Scientist: Our target is a DUF4907 domain-containing protein from Chitinophaga, possibly just one domain of it. The binder is an antibody Fv, and its site spans strands, neighboring loops and some helical surface.

The target sequence is MIKITKQRVFMIAGLLLLATILFQGWQRQQSAPAKMAVTGNIRLEPYAIGAGWGYRVYVNDRRFINQDQVPALSGKHVFANRDEAMRVGNLVVEKIRHQELPYVTIAELQALQVSAAVKE

The starting Fv is VH: QVQLQQSGAEVKKPGESLKISCEASGYDFDENLIGWVRQMPGKGLEWMGIIFPGFSIKRYSPPFQGQVTITADRSITTAYLEWSSLKASDTAMYYCARDQWPTPRRTLDPWGQGTLVTVSS VL: DIQMTQSPDSLAVSLGERATINCESSQTLLVGNLNDNYLAWYQQKPGQPPKLLISWASTRASGVPDRFSGSGSGTSFTLTISSLQAEDVAVYYCQQFLELPWTFGQGTRLEIK

The two are predicted to dock like this:
Amino acid sequence: MIKITKQRVFMIAGLLLLATILFQGWQRQQSAPAKMAVTGNIRLEPYAIGAGWGYRVYVNDRRFINQDQVPALSGKHVFANRDEAMRVGNLVVEKIRHQELPYVTIAELQALQVSAAVKE
Amino acid sequence: QVQLQQSGAEVKKPGESLKISCEASGYDFDENLIGWVRQMPGKGLEWMGIIFPGFSIKRYSPPFQGQVTITADRSITTAYLEWSSLKASDTAMYYCARDQWPTPRRTLDPWGQGTLVTVSS
Amino acid sequence: DIQMTQSPDSLAVSLGERATINCESSQTLLVGNLNDNYLAWYQQKPGQPPKLLISWASTRASGVPDRFSGSGSGTSFTLTISSLQAEDVAVYYCQQFLELPWTFGQGTRLEIK
Repeated sequence: MIKITKQRVFMIAGLLLLATILFQGWQRQQSAPAKMAVTGNIRLEPYAIGAGWGYRVYVNDRRFINQDQVPALSGKHVFANRDEAMRVGNLVVEKIRHQELPYVTIAELQALQVSAAVKE
Repeated sequence: QVQLQQSGAEVKKPGESLKISCEASGYDFDENLIGWVRQMPGKGLEWMGIIFPGFSIKRYSPPFQGQVTITADRSITTAYLEWSSLKASDTAMYYCARDQWPTPRRTLDPWGQGTLVTVSS
Repeated sequence: DIQMTQSPDSLAVSLGERATINCESSQTLLVGNLNDNYLAWYQQKPGQPPKLLISWASTRASGVPDRFSGSGSGTSFTLTISSLQAEDVAVYYCQQFLELPWTFGQGTRLEIK
């Protein structure tokens, strides 16, 4: 039986990162007029590619993001598993919903436990 | 082949409006970003801002915030740079460039051929 | 904002000789243990738009001759042209892509001596 303690730490780290991003977006809204976040039916789905995973983002069934490798790294790194791809994809969708560019930093990849970014 | 084709040179007077264009071809416009770069006569390159046309998400470098407007029309795969009231100090060459996807690769490739804007009384 | 400073401002080099252009950033462009340096080099020939030469400090873009090489890490970077050709007359720019806003060095003008 897998302990839920690792999963809870992982979830808490992800939630703290998202809360920080949302707070920074909210502070920017306070200093300048900001448009409403993109609305509509945003669909995030994983897909298998080679020996790993990627994700896609759709709005009303039109594809706007096809992420076939881990972002922010030199070289070509696929996500090691479906959960890694989905964790990063969810971060990207949240940035889009708050009218932020979907750039992902190395620190964000490490906080989300993406294996390509936490290994040496 | 991936290309960015910019609108032609403009000669304007201070206070006039202007909208210059950058038409993209050879790649998925919705899945990529377009940046704008200014080069004043005899000067270096200045990053002005960027648009993600798929979501209409924009960011400006601070000196350009409120000075220009970046927009896009996805139906004709074209990005725009617009001034509501030109100043003589807006005289420059303006380039568009693709910020490469998947995000973030963050290098600018390719570049449009440039649009020379001359603002004089 | 990350400031980028190039040296020299201009450089004259004889055909076939080595040209060296330096770029310094106000903050490290190296991220952690991954050895990724968020620096690019661009070439702008007279009357032309800029063209990507080098990404990730040392990776040549497609179609760029092997006489162009990039090196350095952290805050100090170098573009080297090992054997200067006539078509290399240009202004060269470094650019950081670690954090918005993207910023360029002021440029280095390279001429044939």

How should I read the results?

Colleague: Every structure and outcome here is a computed prediction, with nothing measured at the bench. Binder residues carry HC or LC, for heavy or light chain, and all other residues are the target's. Numbering runs sequentially along each chain, not by an antibody scheme.

Scientist: The first round is HC G54V, in CDR-H2, where the glycine only grazes F64. How does it fare?

Colleague: It comes out behind the start in the prediction. Valine rests against F64, but neighboring HC F55 loses F64 and I65. The branched side chain may crowd the loop, or restrict a backbone that needs glycine's freedom.

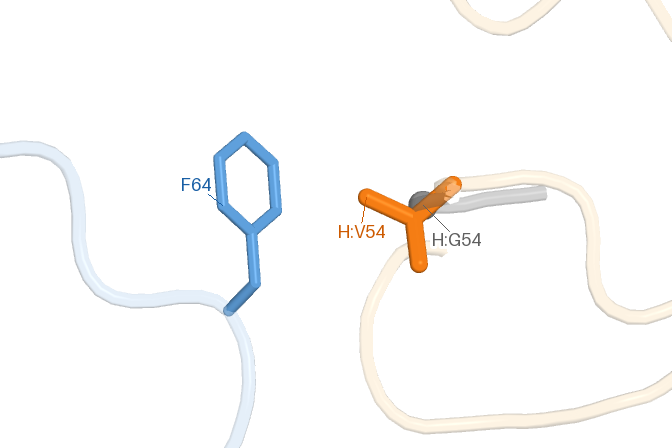
HC G54V beside target F64, with the old side chain gray, the new one orange and target residues blue. Here and below, any dashes link polar atoms that lie close in one sampled model; a bond that most other predictions lack is treated as absent in the text.

Scientist: What about HC P104A? That CDR-H3 proline has no consistent contact.

Colleague: The score is about level. Alanine reaches P71, apparently to little effect, and the start remains the running best.

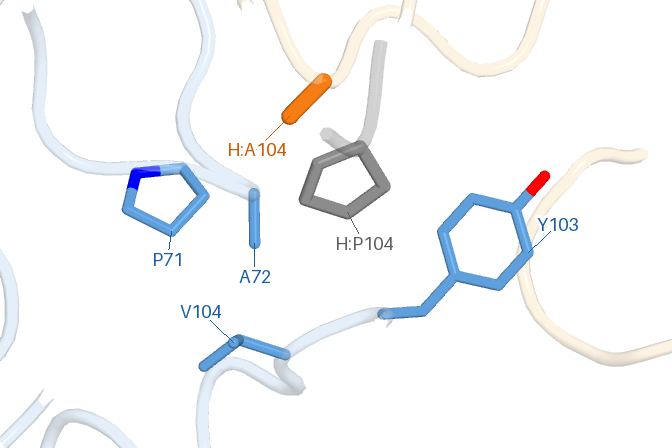
HC P104A with target P71, A72, Y103 and V104.

Scientist: Now HC E31Y, HC W101I and HC P102Y together. In CDR-H1, the glutamate forms a salt bridge with R63 and touches F64. In CDR-H3, the tryptophan lies against target P102, and the proline brushes N66 and Q67.

Colleague: Predicted binding is weaker. HC Y31 hydrogen-bonds to the N66 backbone, HC I101 meets Y103, and HC Y102 touches target P102 and bonds to its backbone. However, the salt bridge goes, as do CDR-H2's contacts with I65 and I96. Those losses may outweigh the gains, though no swap can be singled out.

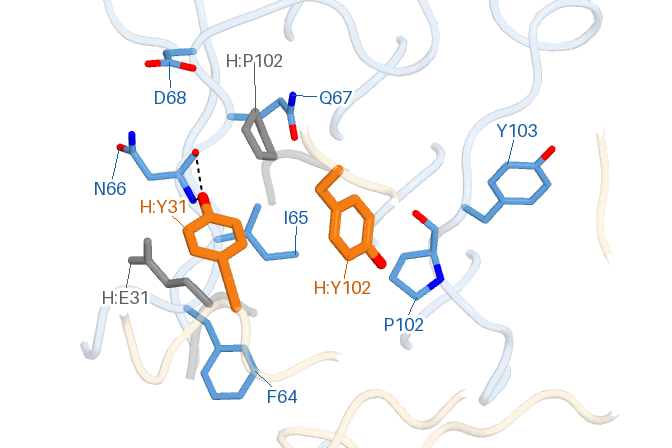
HC E31Y and HC P102Y with target F64, I65, N66, Q67, P102 and Y103.

Scientist: And HC R59H? This CDR-H2 arginine touches L101 and hydrogen-bonds to the Q99 backbone.

Colleague: Neither ahead nor behind in the prediction, so it isn't kept. Histidine retains L101 without the hydrogen bond, suggesting that bond contributes little.

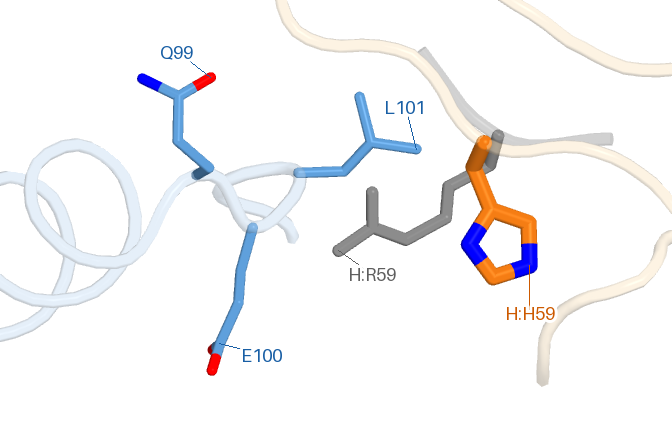
HC R59H with target Q99, E100 and L101.

Scientist: Take HC D30E, HC E31Y and HC F55S. The aspartate pairs with R62 and touches F64, the glutamate has its R63 bridge and F64 contact, and the phenylalanine nestles among V59, F64, I65 and I96.

Colleague: That design is far inferior by the score. HC E30 keeps the R62 bridge, and HC Y31 lies along F64, I65 and N66, giving up R63. HC S55 merely skims V38 and F64. Leaving a hydrophobic patch uncovered is a plausible cost, but the swaps aren't separated.

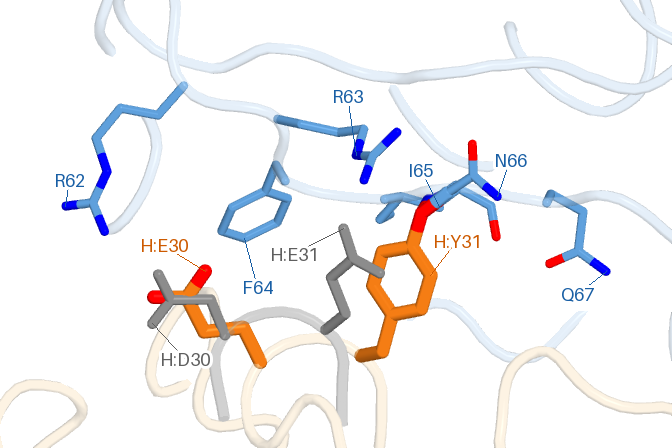
HC D30E and HC E31Y with target R62, R63, F64, I65 and N66.

Scientist: What does LC L100F do? The leucine, in CDR-L3, sits against Y103.

Colleague: It comes out ahead in the prediction and becomes the running best. Oddly, the phenylalanine has no persistent target contact in this model, while LC W56 picks up A72. The contacts don't really explain the gain.

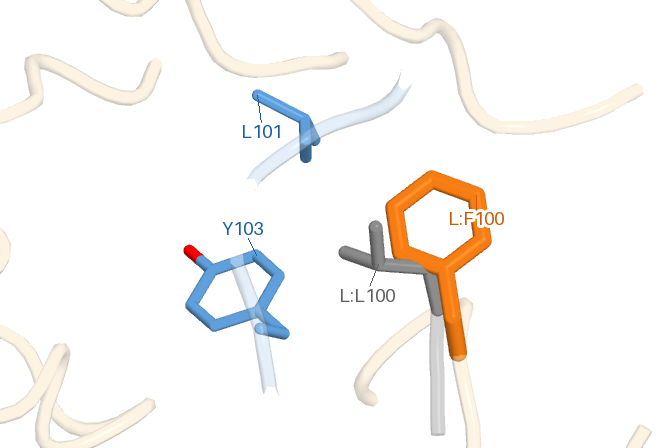
LC L100F with target L101 and Y103.

Scientist: On that background, HC L33N. This CDR-H1 leucine leans on Y103.

Colleague: Predicted binding is weaker. Asparagine hardly reaches Y103, and LC W56 loses A72, although LC F100 now meets Y103 and HC F55 adds V38. A polar amide probably covers the aromatic ring less well than leucine.

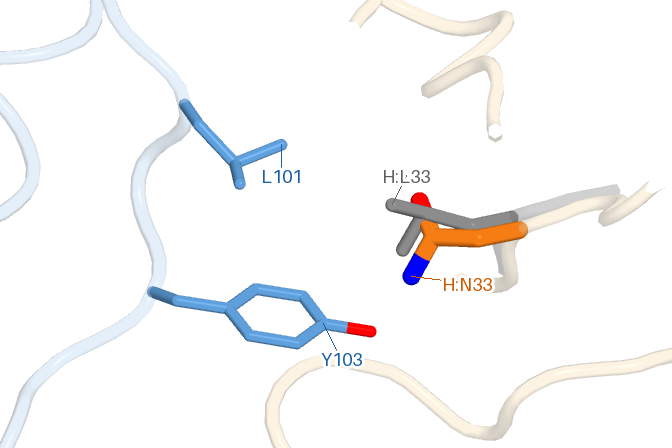
HC L33N with target L101 and Y103.

Scientist: How about HC G54V, HC P104E and LC N33Q? The glycine grazes F64, the proline now touches Y103, and the CDR-L1 asparagine just reaches K119.

Colleague: The combination falls behind the running best in the prediction. Valine meets F64, but glutamate only brushes Q69 and A72, and glutamine Q110 and K119. HC R106 also loses Y103. The valine was unfavorable alone and may contribute, though here HC F55 keeps its contacts.

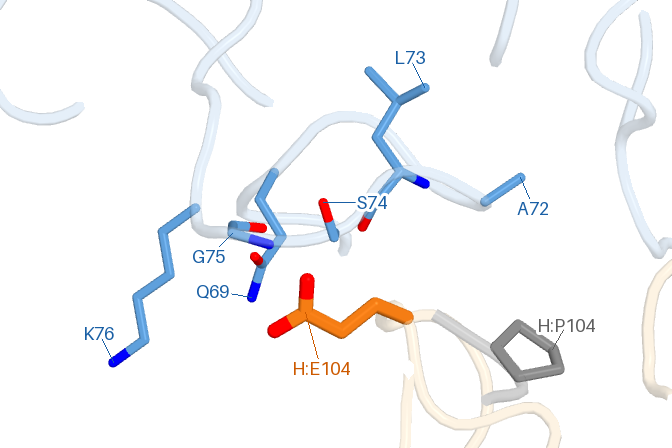
HC P104E with target Q69, A72, S74 and G75, the old binder overlaid on the new pose.

Scientist: And LC N33K alone, replacing that faint touch on K119?

Colleague: The score is essentially unchanged, and the swap is dropped. Lysine lies against K119, where like charges may offset any benefit from closer contact.

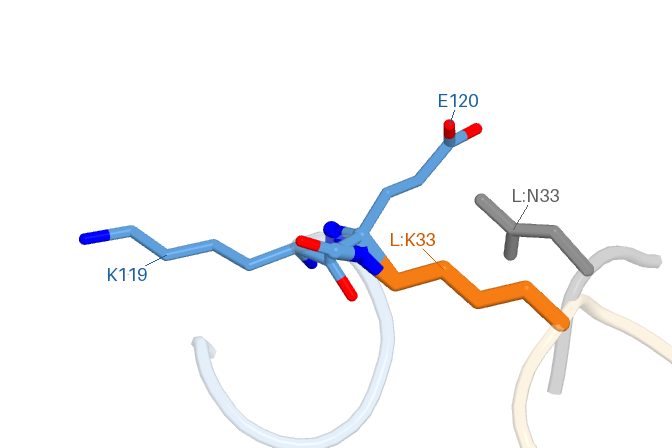
LC N33K with target K119 and E120.

Scientist: Next is LC W102Y, at a CDR-L3 tryptophan resting on Y103.

Colleague: It is inferior by the score. Tyrosine scarcely contacts Y103, though LC F100 does. HC I50 loses L101, LC W56 loses A72, and HC R106 loses a hydrogen bond to the V104 backbone. Tryptophan's larger ring probably fills this space better and supports its neighbors.

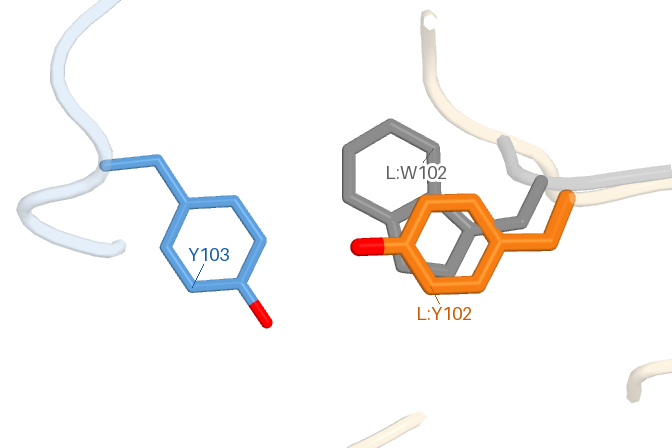
LC W102Y with target Y103.

Scientist: What happens with HC P102N? In the running best, the proline's backbone hydrogen-bonds to Q67, and it touches D68 and Q69.

Colleague: Predicted binding is stronger, making this the new running best. Asparagine keeps the Q67 bond, settles against that residue and adds a hydrogen bond to the N66 backbone. HC L33 also gains target P102, and HC D99 closes up on Y103. Unlike proline, asparagine can donate hydrogen bonds, which likely suits this stretch of strand.

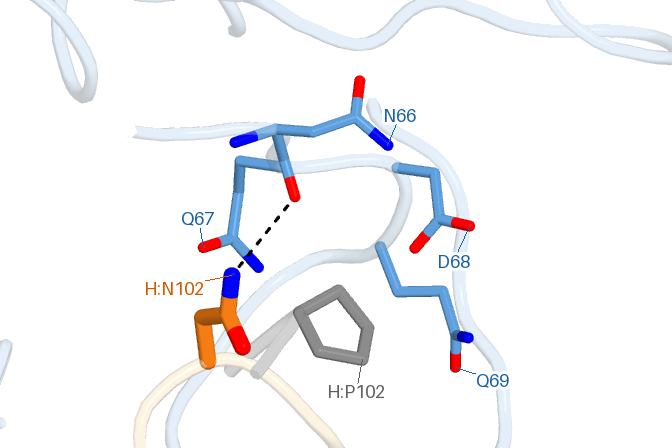
HC P102N with target N66, Q67, D68 and Q69.

Scientist: Then HC N102D, changing the residue that bonds to N66 and Q67?

Colleague: This one comes out behind in the prediction. Aspartate still touches Q67, but both hydrogen bonds vanish, along with those gains by HC L33 and HC D99. The shape is similar, so the missing side-chain donor or the added charge is the likely cause.

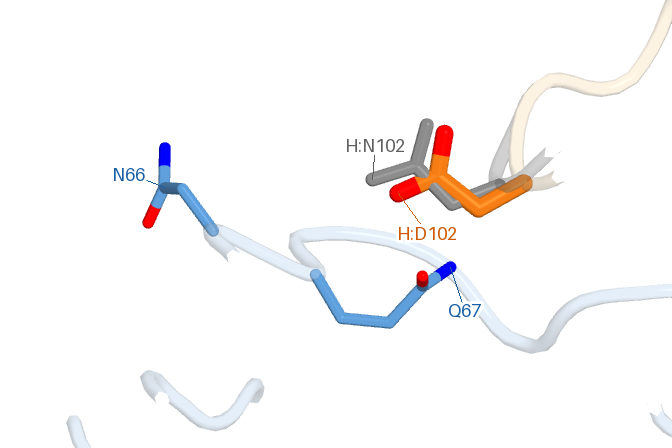
HC N102D with target N66 and Q67.

Scientist: And HC N102L, in place of the same bonded asparagine?

Colleague: By the score, it is inferior. Leucine keeps the Q67 contact and backbone bond but loses N66. HC E31 bonds to the N66 backbone instead and gives up its R63 bridge. Together with aspartate, this points to a need for the neutral amide.

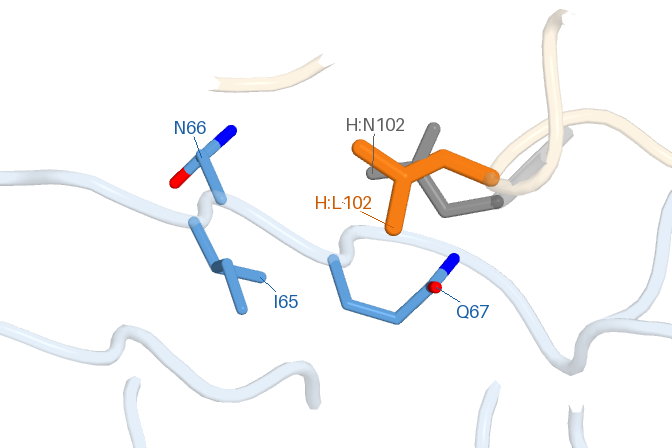
HC N102L with target I65, N66 and Q67.

Scientist: Consider HC E31Y, HC I57F and LC L34K. The glutamate holds R63 and F64, the CDR-H2 isoleucine contacts I96, Q99, E100 and L101, and the CDR-L1 leucine skims L73 and A116.

Colleague: Predicted binding is much weaker. Tyrosine lies on F64 and I65 without the bridge, phenylalanine trades L101 for V38, and lysine meets A116. HC F52 and HC F55 both lose I65. The bulkier rings may disturb the hydrophobic fit, but their shares are unknown.

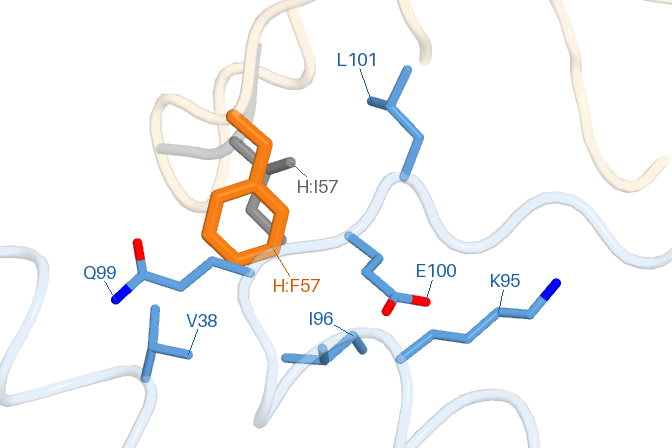
HC I57F with target V38, I96, Q99, E100 and L101.

Scientist: Now HC D30K, HC D99E and HC P104S. The CDR-H1 aspartate bridges to R62, the CDR-H3 aspartate touches and hydrogen-bonds to Y103, and the proline now contacts Q69 and G75.

Colleague: The set is superior by the score and becomes the running best. Lysine sits near like-charged R62, yet bonds to the R63 backbone and touches F64. Glutamate preserves the Y103 interactions. Serine bonds through its backbone to Q69 and lies against S74 and G75. Framework HC R74 also no longer sits close to R62, perhaps easing repulsion. The backbone bonds may compensate for the lost bridge, but the credit belongs to the group.

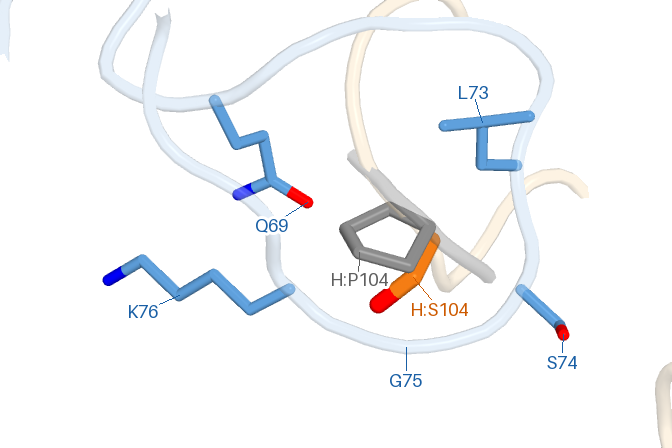
HC P104S with target Q69, L73, S74, G75 and K76.

Scientist: What of HC K30H, HC I57N and HC N102S? The lysine has those R63 and F64 contacts near R62, the isoleucine spans I96, Q99, E100 and L101, and the asparagine bonds to N66 and Q67.

Colleague: They come out behind in the prediction. Histidine adds a hydrogen bond to R62. HC N57 bonds to the I96 and E100 backbones but loses nonpolar contact with I96 and L101. Serine makes backbone bonds to Q67 and Q69 but drops N66. The new bonds seem not to repay the losses, whichever swap matters most.

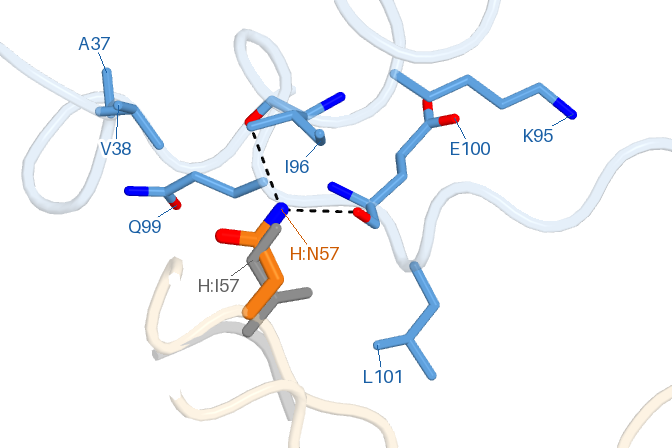
HC I57N with target V38, I96, Q99, E100 and L101.

Scientist: And HC K30Q, HC F52L and LC W56S? The lysine engages R63 and F64, the CDR-H2 phenylalanine touches I65 and target P102, and the CDR-L2 tryptophan covers L73 and S74.

Colleague: Predicted binding is far weaker. Glutamine keeps the R63 and F64 contacts, but leucine retains only target P102, and serine makes no lasting contact. HC D28 gains a bridge to R63, and HC E31 a bond to N66. Removing the aromatic rings is the likeliest cost, though neither is tested alone.

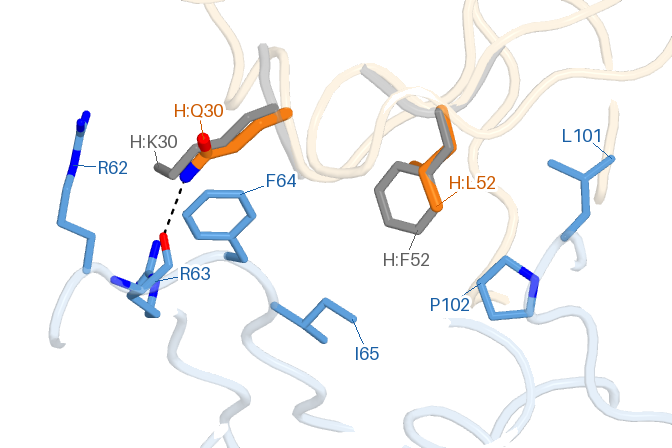
HC K30Q and HC F52L with target R62, R63, F64, I65, L101 and P102.

Scientist: Which design is best overall?

Colleague: The one carrying LC L100F, HC P102N, HC D30K, HC D99E and HC P104S. It is far superior to the start by the score, with a confidently predicted interface.

Its sequence is VH: QVQLQQSGAEVKKPGESLKISCEASGYDFKENLIGWVRQMPGKGLEWMGIIFPGFSIKRYSPPFQGQVTITADRSITTAYLEWSSLKASDTAMYYCAREQWNTSRRTLDPWGQGTLVTVSS VL: DIQMTQSPDSLAVSLGERATINCESSQTLLVGNLNDNYLAWYQQKPGQPPKLLISWASTRASGVPDRFSGSGSGTSFTLTISSLQAEDVAVYYCQQFLEFPWTFGQGTRLEIK

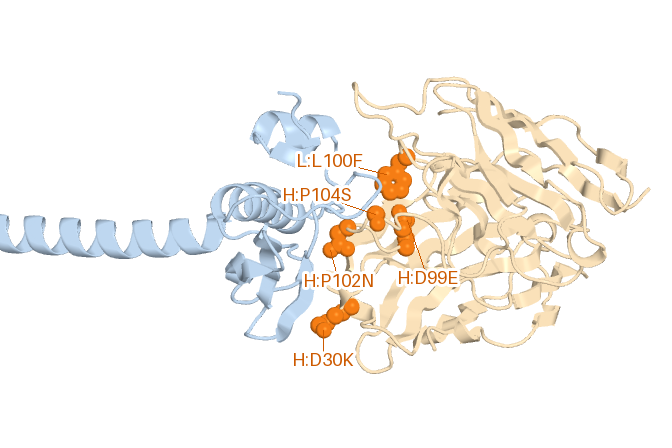
The whole final complex, with the target pale blue, the binder pale orange and side chains that differ from the start as orange spheres.

Scientist: So what does this target want from a binder?

Colleague: The predictions favor nonpolar cover in two areas. HC F52, HC F55 and HC I57 together span F64, I65, I96, L101 and target P102. Around Y103, they favor leucine at HC 33, tryptophan at LC 102 and phenylalanine at LC 100, which reaches L101 and Y103 in the final model. HC W101 joins them, while LC W56 covers L73 and S74.

For polar contacts, the clearest preference is asparagine at HC 102, bonding to N66 and Q67. HC K30, HC E99 and HC S104 are favored as a set. HC E31 keeps its R63 bridge, and every design with tyrosine there falls behind in the prediction, though always with other swaps. HC 59 and LC 33 look more tolerant.

The predictions disfavor valine at HC 54, aspartate or leucine at HC 102, and smaller or more polar residues on Y103. Combinations that strip away interface aromatics fare worst, along with one that adds bulky rings and loses CDR-H2's hold on I65.